The target was a bacterial protein of the putative transcriptional regulator superfamily.

Target sequence: MHALPLPPERCPLARTAAILCDRWTPLILRDLARGLDRFSQLERSVRGISPKTLSTRLKQLEAAGLIRRIESDGSHRRYGLTPRGEALIPLIRAMRDYGRTWLTH

Starting nanobody, numbered sequentially along the chain: EVQLVESGGGVVQPGRSLRLSCAASGFELEDYQMHWVRQAPGKGLEWIGNISLGEPPKYNPSLKSLVTISRDDSTNTLYLQMNSLRAEDTAIYYCARLFGIDYDAPDNYWGKGTLVTVSS

The two are predicted to dock like this:
Amino acid sequence: MHALPLPPERCPLARTAAILCDRWTPLILRDLARGLDRFSQLERSVRGISPKTLSTRLKQLEAAGLIRRIESDGSHRRYGLTPRGEALIPLIRAMRDYGRTWLTH
Amino acid sequence: EVQLVESGGGVVQPGRSLRLSCAASGFELEDYQMHWVRQAPGKGLEWIGNISLGEPPKYNPSLKSLVTISRDDSTNTLYLQMNSLRAEDTAIYYCARLFGIDYDAPDNYWGKGTLVTVSS
């Protein structure tokens, strides 16, 4: 345990920022929480994301333990937030609230 | 702590309407897709419908004309309006925050349920 400032790679804030501070990840997580849980749904709702970028982000989020695949009785895969992923939703909400207050005209 | 508490159940005559409530705490309803599910005596779970911000509510086709799901984000409360109730609508009604539609997932959150009995 460190009492002094941690180096960036061990800093809890920096490590969280590495997850959230890209153009797409907060929007993907937001939309998963809202029940848009199929690749095609996320592709439509996350405006401007390419299929390759979406695929890469979903794999990265799954590898980080933030989302997981769910089996359904159909042939289509679905994604959902894990408890670790759900813990990010209040942060994403704070990002939206800030944007609503300070960045919309 | 995530909690969901249903209320508004009871005994009601056939043909009448009833509105159920689900008070959510520990999270904001508008951030999540929310579901209503029911279980009639001796039966499995039956999905009623869901609601998410930015999308129209979705309903089980067999129940579509009888139910309306809504929410009030200012009171963090989810509602189920049921009309023209019949004996087969007797069930325990649950609100839930589900991981997909996997009812057995460990990260699902369920209320205790509220009993609706439709009886003359």
């Amino acid at each position: 345990m460190h009492a002094l400032p941690l180096p960036p790679e061990r800093c809890p804030l920096a490590r969280t920022a590495a997850i959230l501070c890209d153009r797409w990840t907060p929007l993907i997580l937001r939309d998963l929480a809202r029940g848009l849980d199929r690749f095609s749904q996320l592709e439509r709702s996350v405006r401007g994301i390419s299929p390759k970028t979406l695929s890469t982000r979903l794999k990265q989020l799954e590898a980080a333990g933030l989302i997981r695949r769910i089996e359904s009785d159909g042939s289509h895969r679905r994604y959902g937030l894990t408890p670790r992923g759900e813990a990010l939703i209040p942060l994403i909400r704070a990002m939206r609230d800030y944007g609503r207050t300070w960045l919309t005209h | 702590e995530v909690q969901l508490v249903e209320s508004g159940g009871g005994v009601v005559q056939p043909g009448r309407s009833l509105r159920l409530s689900c008070a959510a705490s520990g999270f904001e309803l508008e951030d999540y897709q929310m579901h209503w599910v029911r279980q009639a005596p001796g039966k499995g779970l039956e999905w009623i419908g869901n609601i998410s911000l930015g999308e129209p509510p979705k309903y089980n086709p067999s129940l579509k004309s009888l139910v309306t799901i809504s929410r009030d984000d200012s009171t963090n409360t989810l509602y189920l309006q049921m009309n023209s109730l019949r004996a087969e609508d007797t069930a325990i009604y649950y609100c839930a925050r589900l991981f997909g539609i996997d009812y057995d997932a460990p990260d699902n959150y369920w209320g205790k349920g509220t009993l609706v009995t439709v009886s003359s």

All structures and binding outcomes here were computed, and none was measured in an assay.

With Asp107Asn, the predicted interface was better than that of the starting nanobody. In CDR3, aspartate had formed a salt bridge with target Arg68 and rested against Pro83. Asparagine instead hydrogen-bonded to the target's Leu81 backbone and to Glu86, probably because its amide can donate hydrogen bonds where a carboxylate cannot. This design became the parent sequence.

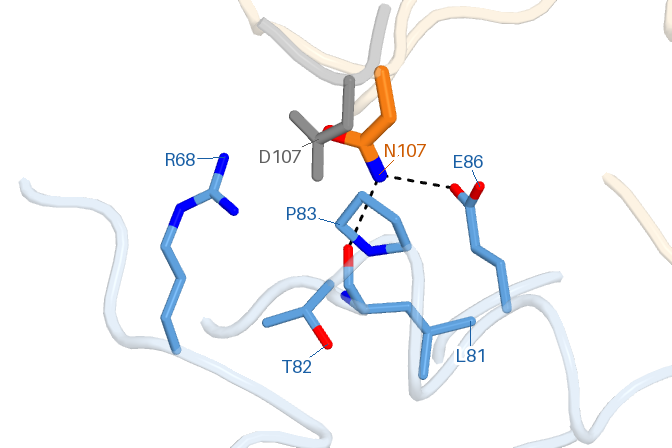
Asp107Asn, with the old side chain gray, the new one orange, and target Arg68, Leu81, Pro83 and Glu86 blue. Dashes in these pictures mark polar contacts in a single prediction; some don't hold up in repeat predictions, and the text doesn't count them.

Glu28Trp was flagged as making little difference to predicted affinity. Both side chains at this CDR1 position lay against target Arg93, although the variant lost a salt bridge between binder Asp31 and target Arg96. The parent sequence was kept.

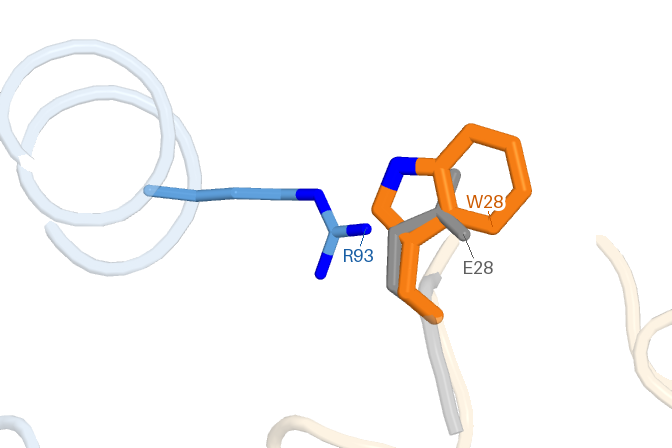
Glu28Trp beside target Arg93.

Had Tyr32Glu+Tyr109Ala been made, binding would be expected to suffer badly. Binder Tyr32 in CDR1 had covered target Ala33 and Ile89, while Tyr109 in CDR3 only grazed target Glu86. The variant could not be placed reliably and was dropped. A charge may have suited that nonpolar patch poorly, but the two effects could not be separated.

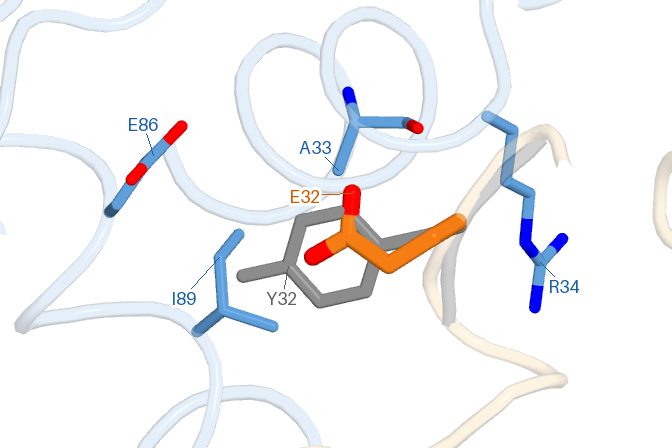
Tyr32Glu laid onto the earlier design's pose, near target Ala33, Arg34, Glu86 and Ile89.

The modelled grip of the Asp31Trp variant loosened. This CDR1 aspartate had paired with target Arg93 and Arg96. Tryptophan spread across target Arg30, Ile89, Ile92, Arg93 and Arg96 but gave up both salt bridges, and binder Glu30 lost its own to Arg93. Broader contact apparently did not repay the lost charge pairing, so aspartate stayed.

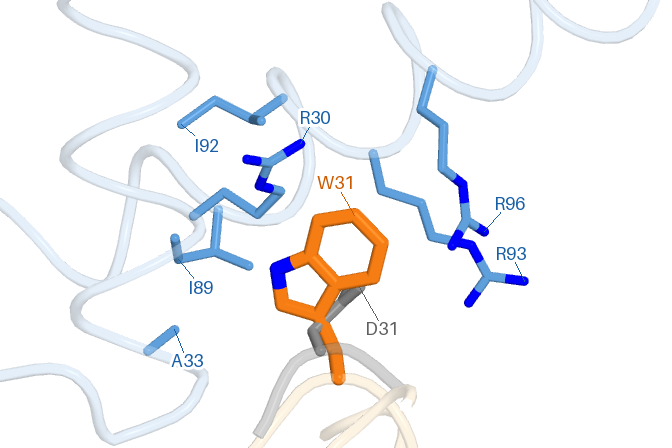
Asp31Trp among target Arg30, Ile89, Ile92, Arg93 and Arg96.

The takeaway for Tyr32Phe was that predicted binding improved. Either ring sat against target Ala33 and Ile89, so the contacts alone did not explain the gain. Removing the hydroxyl may have spared the cost of burying a polar group on a nonpolar surface. Phe32 joined the parent sequence.

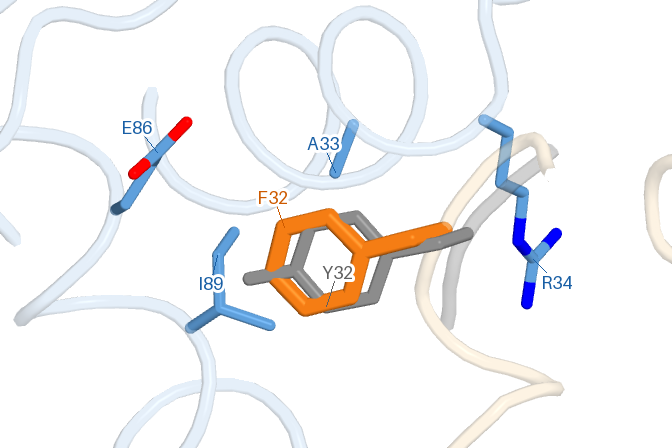
Tyr32Phe with target Ala33, Arg34, Glu86 and Ile89.

For Tyr109Asn, the computed interface was far worse than that of the parent sequence. The tyrosine had made only glancing contact with target Glu86, yet without it no dependable binding mode emerged. Its ring may have supported the shape of CDR3, and it was retained.

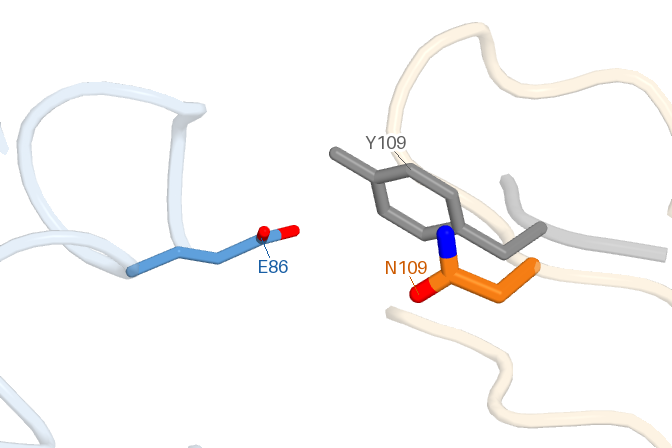
Tyr109Asn near target Glu86.

Glu30Tyr drew a flag for a large predicted loss of affinity. The CDR1 glutamate had formed salt bridges with Arg93 and Arg96 on a target helix, which a neutral tyrosine cannot do. That plausibly explained why the variant's position on the target became uncertain. It was set aside.

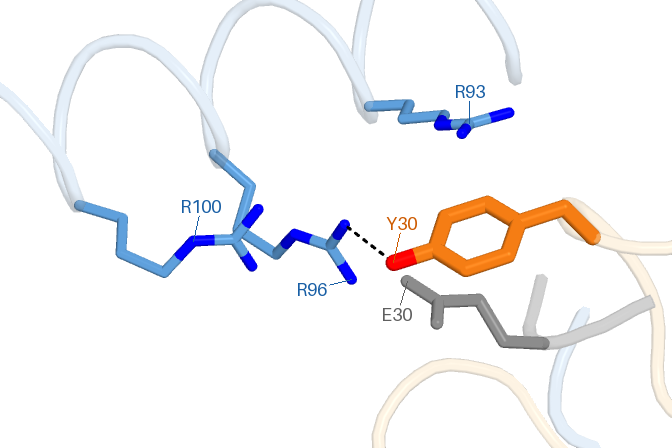
Glu30Tyr with target Arg93, Arg96 and Arg100.

Had Phe99Val been made, stronger binding would be expected. In CDR3, phenylalanine had touched target Arg68, Ile70, Gly80 and Leu81, whereas valine reached only Ile70 and Gly80. Meanwhile, binder Asp102 gained a salt bridge with target Arg68, and binder Gln33 met target Arg34. The smaller side chain may have let the loops settle more closely. It was carried forward.

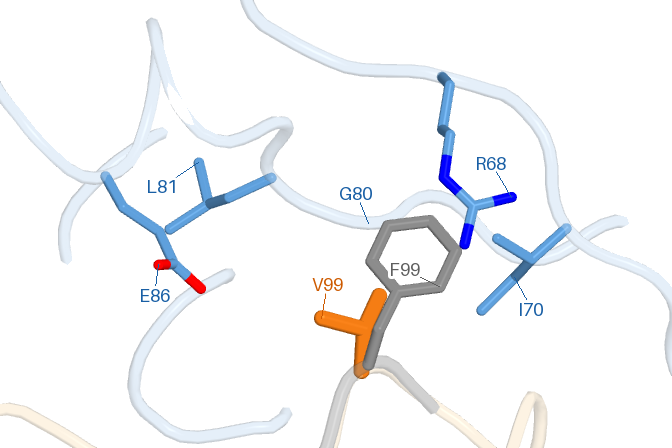
Phe99Val with target Arg68, Ile70, Gly80 and Leu81.

The predicted grip of Leu53Glu+Arg97Tyr loosened sharply. Leu53 in CDR2 had leaned on target Arg34, and Arg97 in CDR3 had formed a salt bridge with target Glu86. No convincing complex was obtained. Loss of that bridge was a plausible cause, though this design alone could not assign blame, and the pair was rejected.

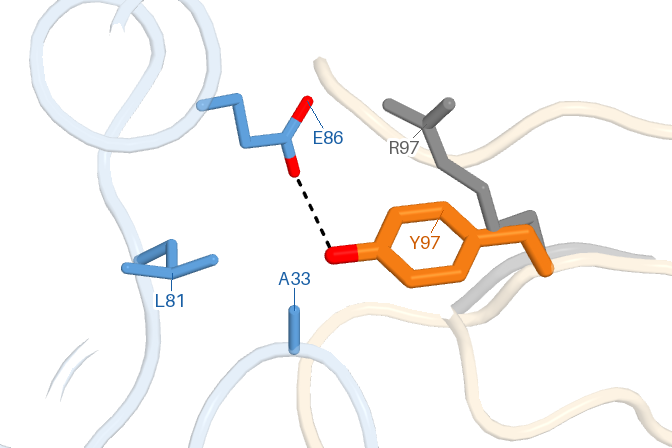
Arg97Tyr with target Ala33, Leu81 and Glu86.

For Leu53Glu+Asp102Gly, the takeaway was better predicted binding. Binder Glu53 lay against target Arg34 as leucine had, adding a complementary charge but no salt bridge. Binder Gly102 gave up the bridge to target Arg68, while its neighbour Tyr103 reached target Ile70, perhaps through added loop flexibility. Both substitutions entered the parent sequence, with neither separately credited. Tolerance of Glu53 here pointed to Arg97Tyr as the previous design's likelier problem.

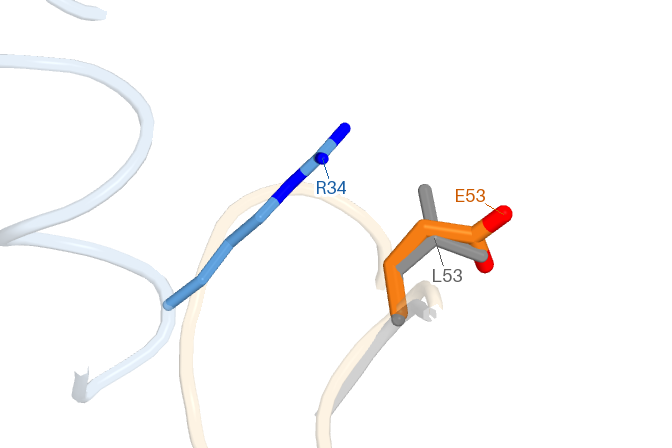
Leu53Glu beside target Arg34.

With Glu53Phe, the modelled interface was much poorer than that of the parent sequence. The ring still touched target Arg34, but binder Tyr103 lost contact with target Ile70. A bulky, uncharged group seemed to suit this arginine less well than glutamate, which was kept.

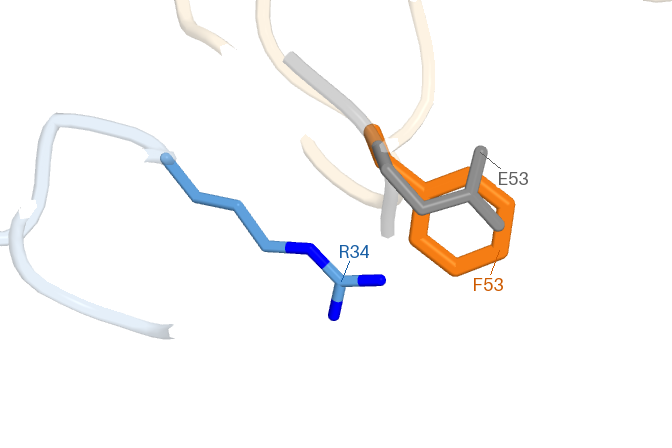
Glu53Phe beside target Arg34.

Phe32Tyr was flagged for a steep fall in predicted affinity. Both rings contacted target Ala33, Glu86 and Ile89, but CDR3 contacts shifted: binder Val99 gained target Ala33 and Leu81, binder Ile101 gained target Arg68, and binder Tyr103 lost target Ile70. As in the earlier comparison, the hydroxyl appeared unfavorable, and phenylalanine stayed.

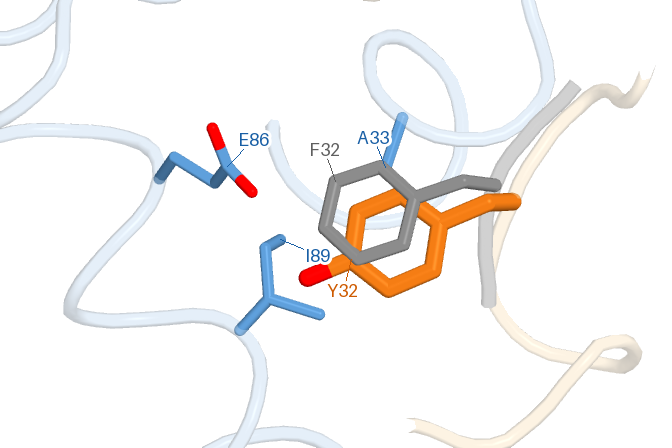
Phe32Tyr with target Ala33, Glu86 and Ile89.

Had Gln33Phe been made, binding would have been severely compromised, according to the prediction. Binder Gln33 in CDR1 had shared a main-chain hydrogen bond with target Ala33 and nestled against Arg34 and Gly35. The variant found no well-defined placement, possibly because the ring crowded this close backbone approach. It was discarded.

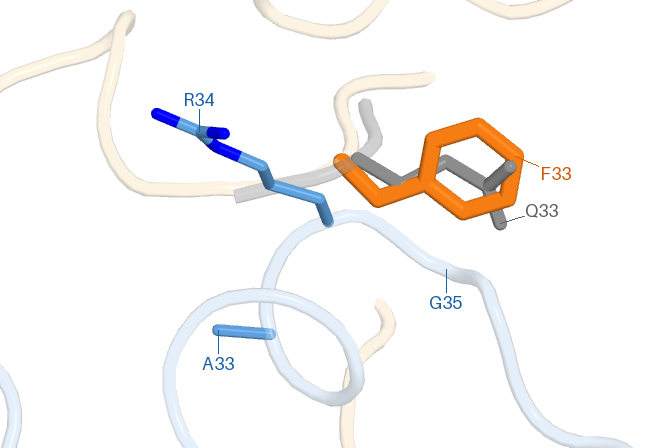
Gln33Phe with target Ala33, Arg34 and Gly35.

The computed grip of Arg97Lys+Val99Leu loosened greatly. Lysine preserved the salt bridge with target Glu86, but leucine contacted Glu86 in place of target Ile70. Binder Tyr103 also lost Ile70, and binder Asn107 no longer pressed against Glu86. CDR3 packing seemed disturbed, though either substitution could have been responsible. Neither was adopted.

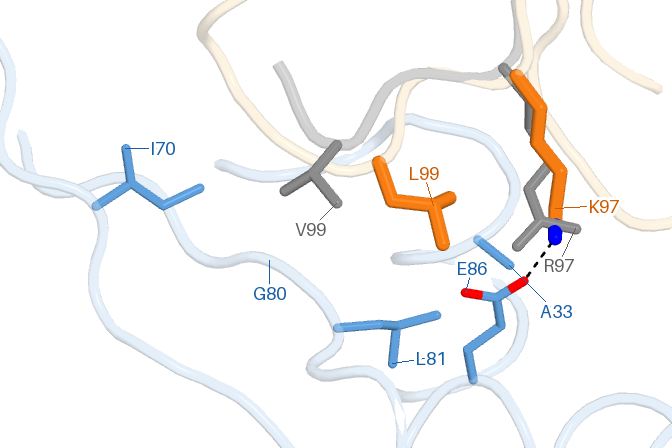
Arg97Lys+Val99Leu with target Ala33, Ile70, Gly80, Leu81 and Glu86.

The takeaway for Ser52Asp was that predicted binding deteriorated badly. This CDR2 serine had hydrogen-bonded to the backbone of target Arg34. Aspartate is larger and lacks the hydroxyl donor, which may explain why the complex could not be modelled with confidence despite the nearby positive charge. Serine remained.

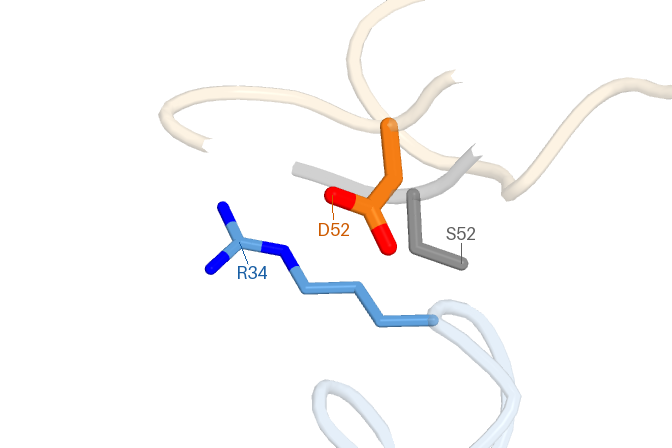
Ser52Asp beside target Arg34.

For Asp31Arg, the predicted interface fell far below that of the parent sequence. Aspartate had touched target Ile89 and bridged to Arg93 and Arg96. Another arginine presumably repelled that pair, and no trustworthy bound arrangement was found. The substitution was not kept.

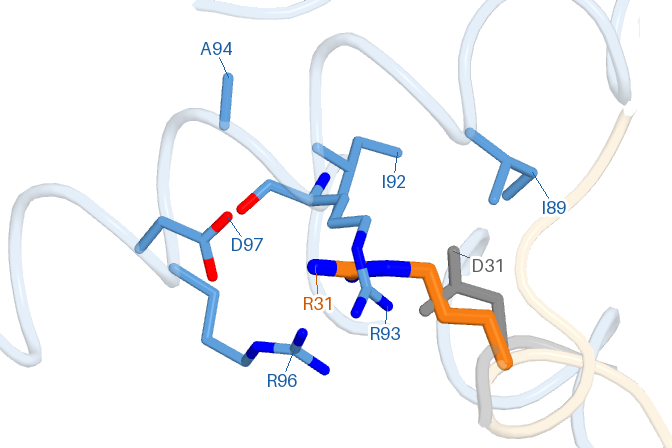
Asp31Arg laid onto the earlier design's pose, near target Ile89, Ile92, Arg93 and Arg96.

Ser52Ile carried a flag for a large loss of computed affinity. Isoleucine touched target Arg34 and Gly35 but lacked serine's hydrogen bond. Binder Glu53 traded its packing against Arg34 for a salt bridge and a backbone hydrogen bond, while binder Gln33 and Tyr103 lost contact with target Arg34 and Ile70, respectively. As with aspartate, the result suggested a need for a small hydrogen-bond donor, and the parent sequence stood.

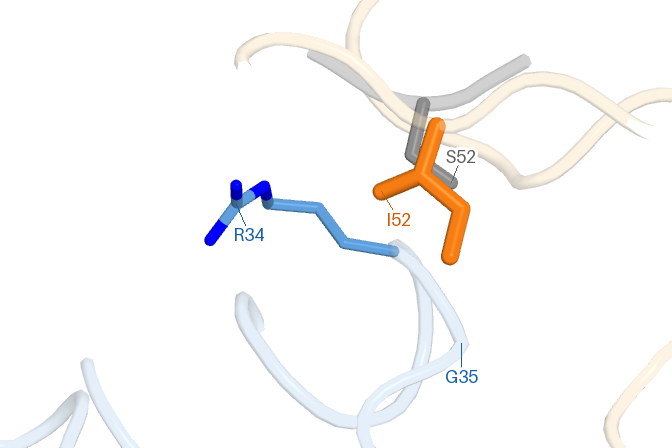
Ser52Ile with target Arg34 and Gly35.

The best design overall was Tyr32Phe+Leu53Glu+Phe99Val+Asp102Gly+Asp107Asn. It was predicted to bind far better than the starting nanobody, and its interface was modelled with confidence.

Final sequence: EVQLVESGGGVVQPGRSLRLSCAASGFELEDFQMHWVRQAPGKGLEWIGNISEGEPPKYNPSLKSLVTISRDDSTNTLYLQMNSLRAEDTAIYYCARLVGIGYDAPNNYWGKGTLVTVSS

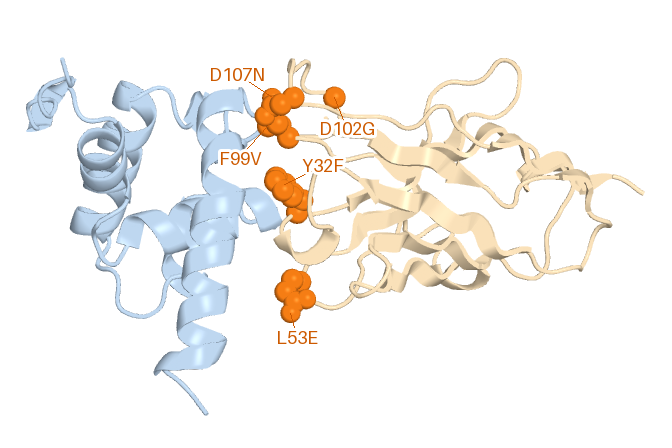
The final complex, with the target pale blue, the binder pale orange and the side chains that differ from the start as orange spheres.

The predictions favored acidic residues at binder positions 30 and 31, facing target Arg93 and Arg96, and phenylalanine at 32, over target Ala33 and Ile89. Around target Arg34, they favored binder Gln33 and Ser52, both hydrogen-bonded to the target backbone. Target Glu86 was best served by binder Arg97 and Asn107, and target Ile70 by a compact binder Val99 alongside Tyr103. Binder Glu53 and Gly102 were favored as a pair, and Tyr109 was worth keeping despite its slight contact. The predictions argued against replacing the acids at binder positions 30 and 31 with aromatics, a positive charge at 31, a hydroxyl on the ring at 32, bulky rings at 33 or 53, and larger side chains at 52.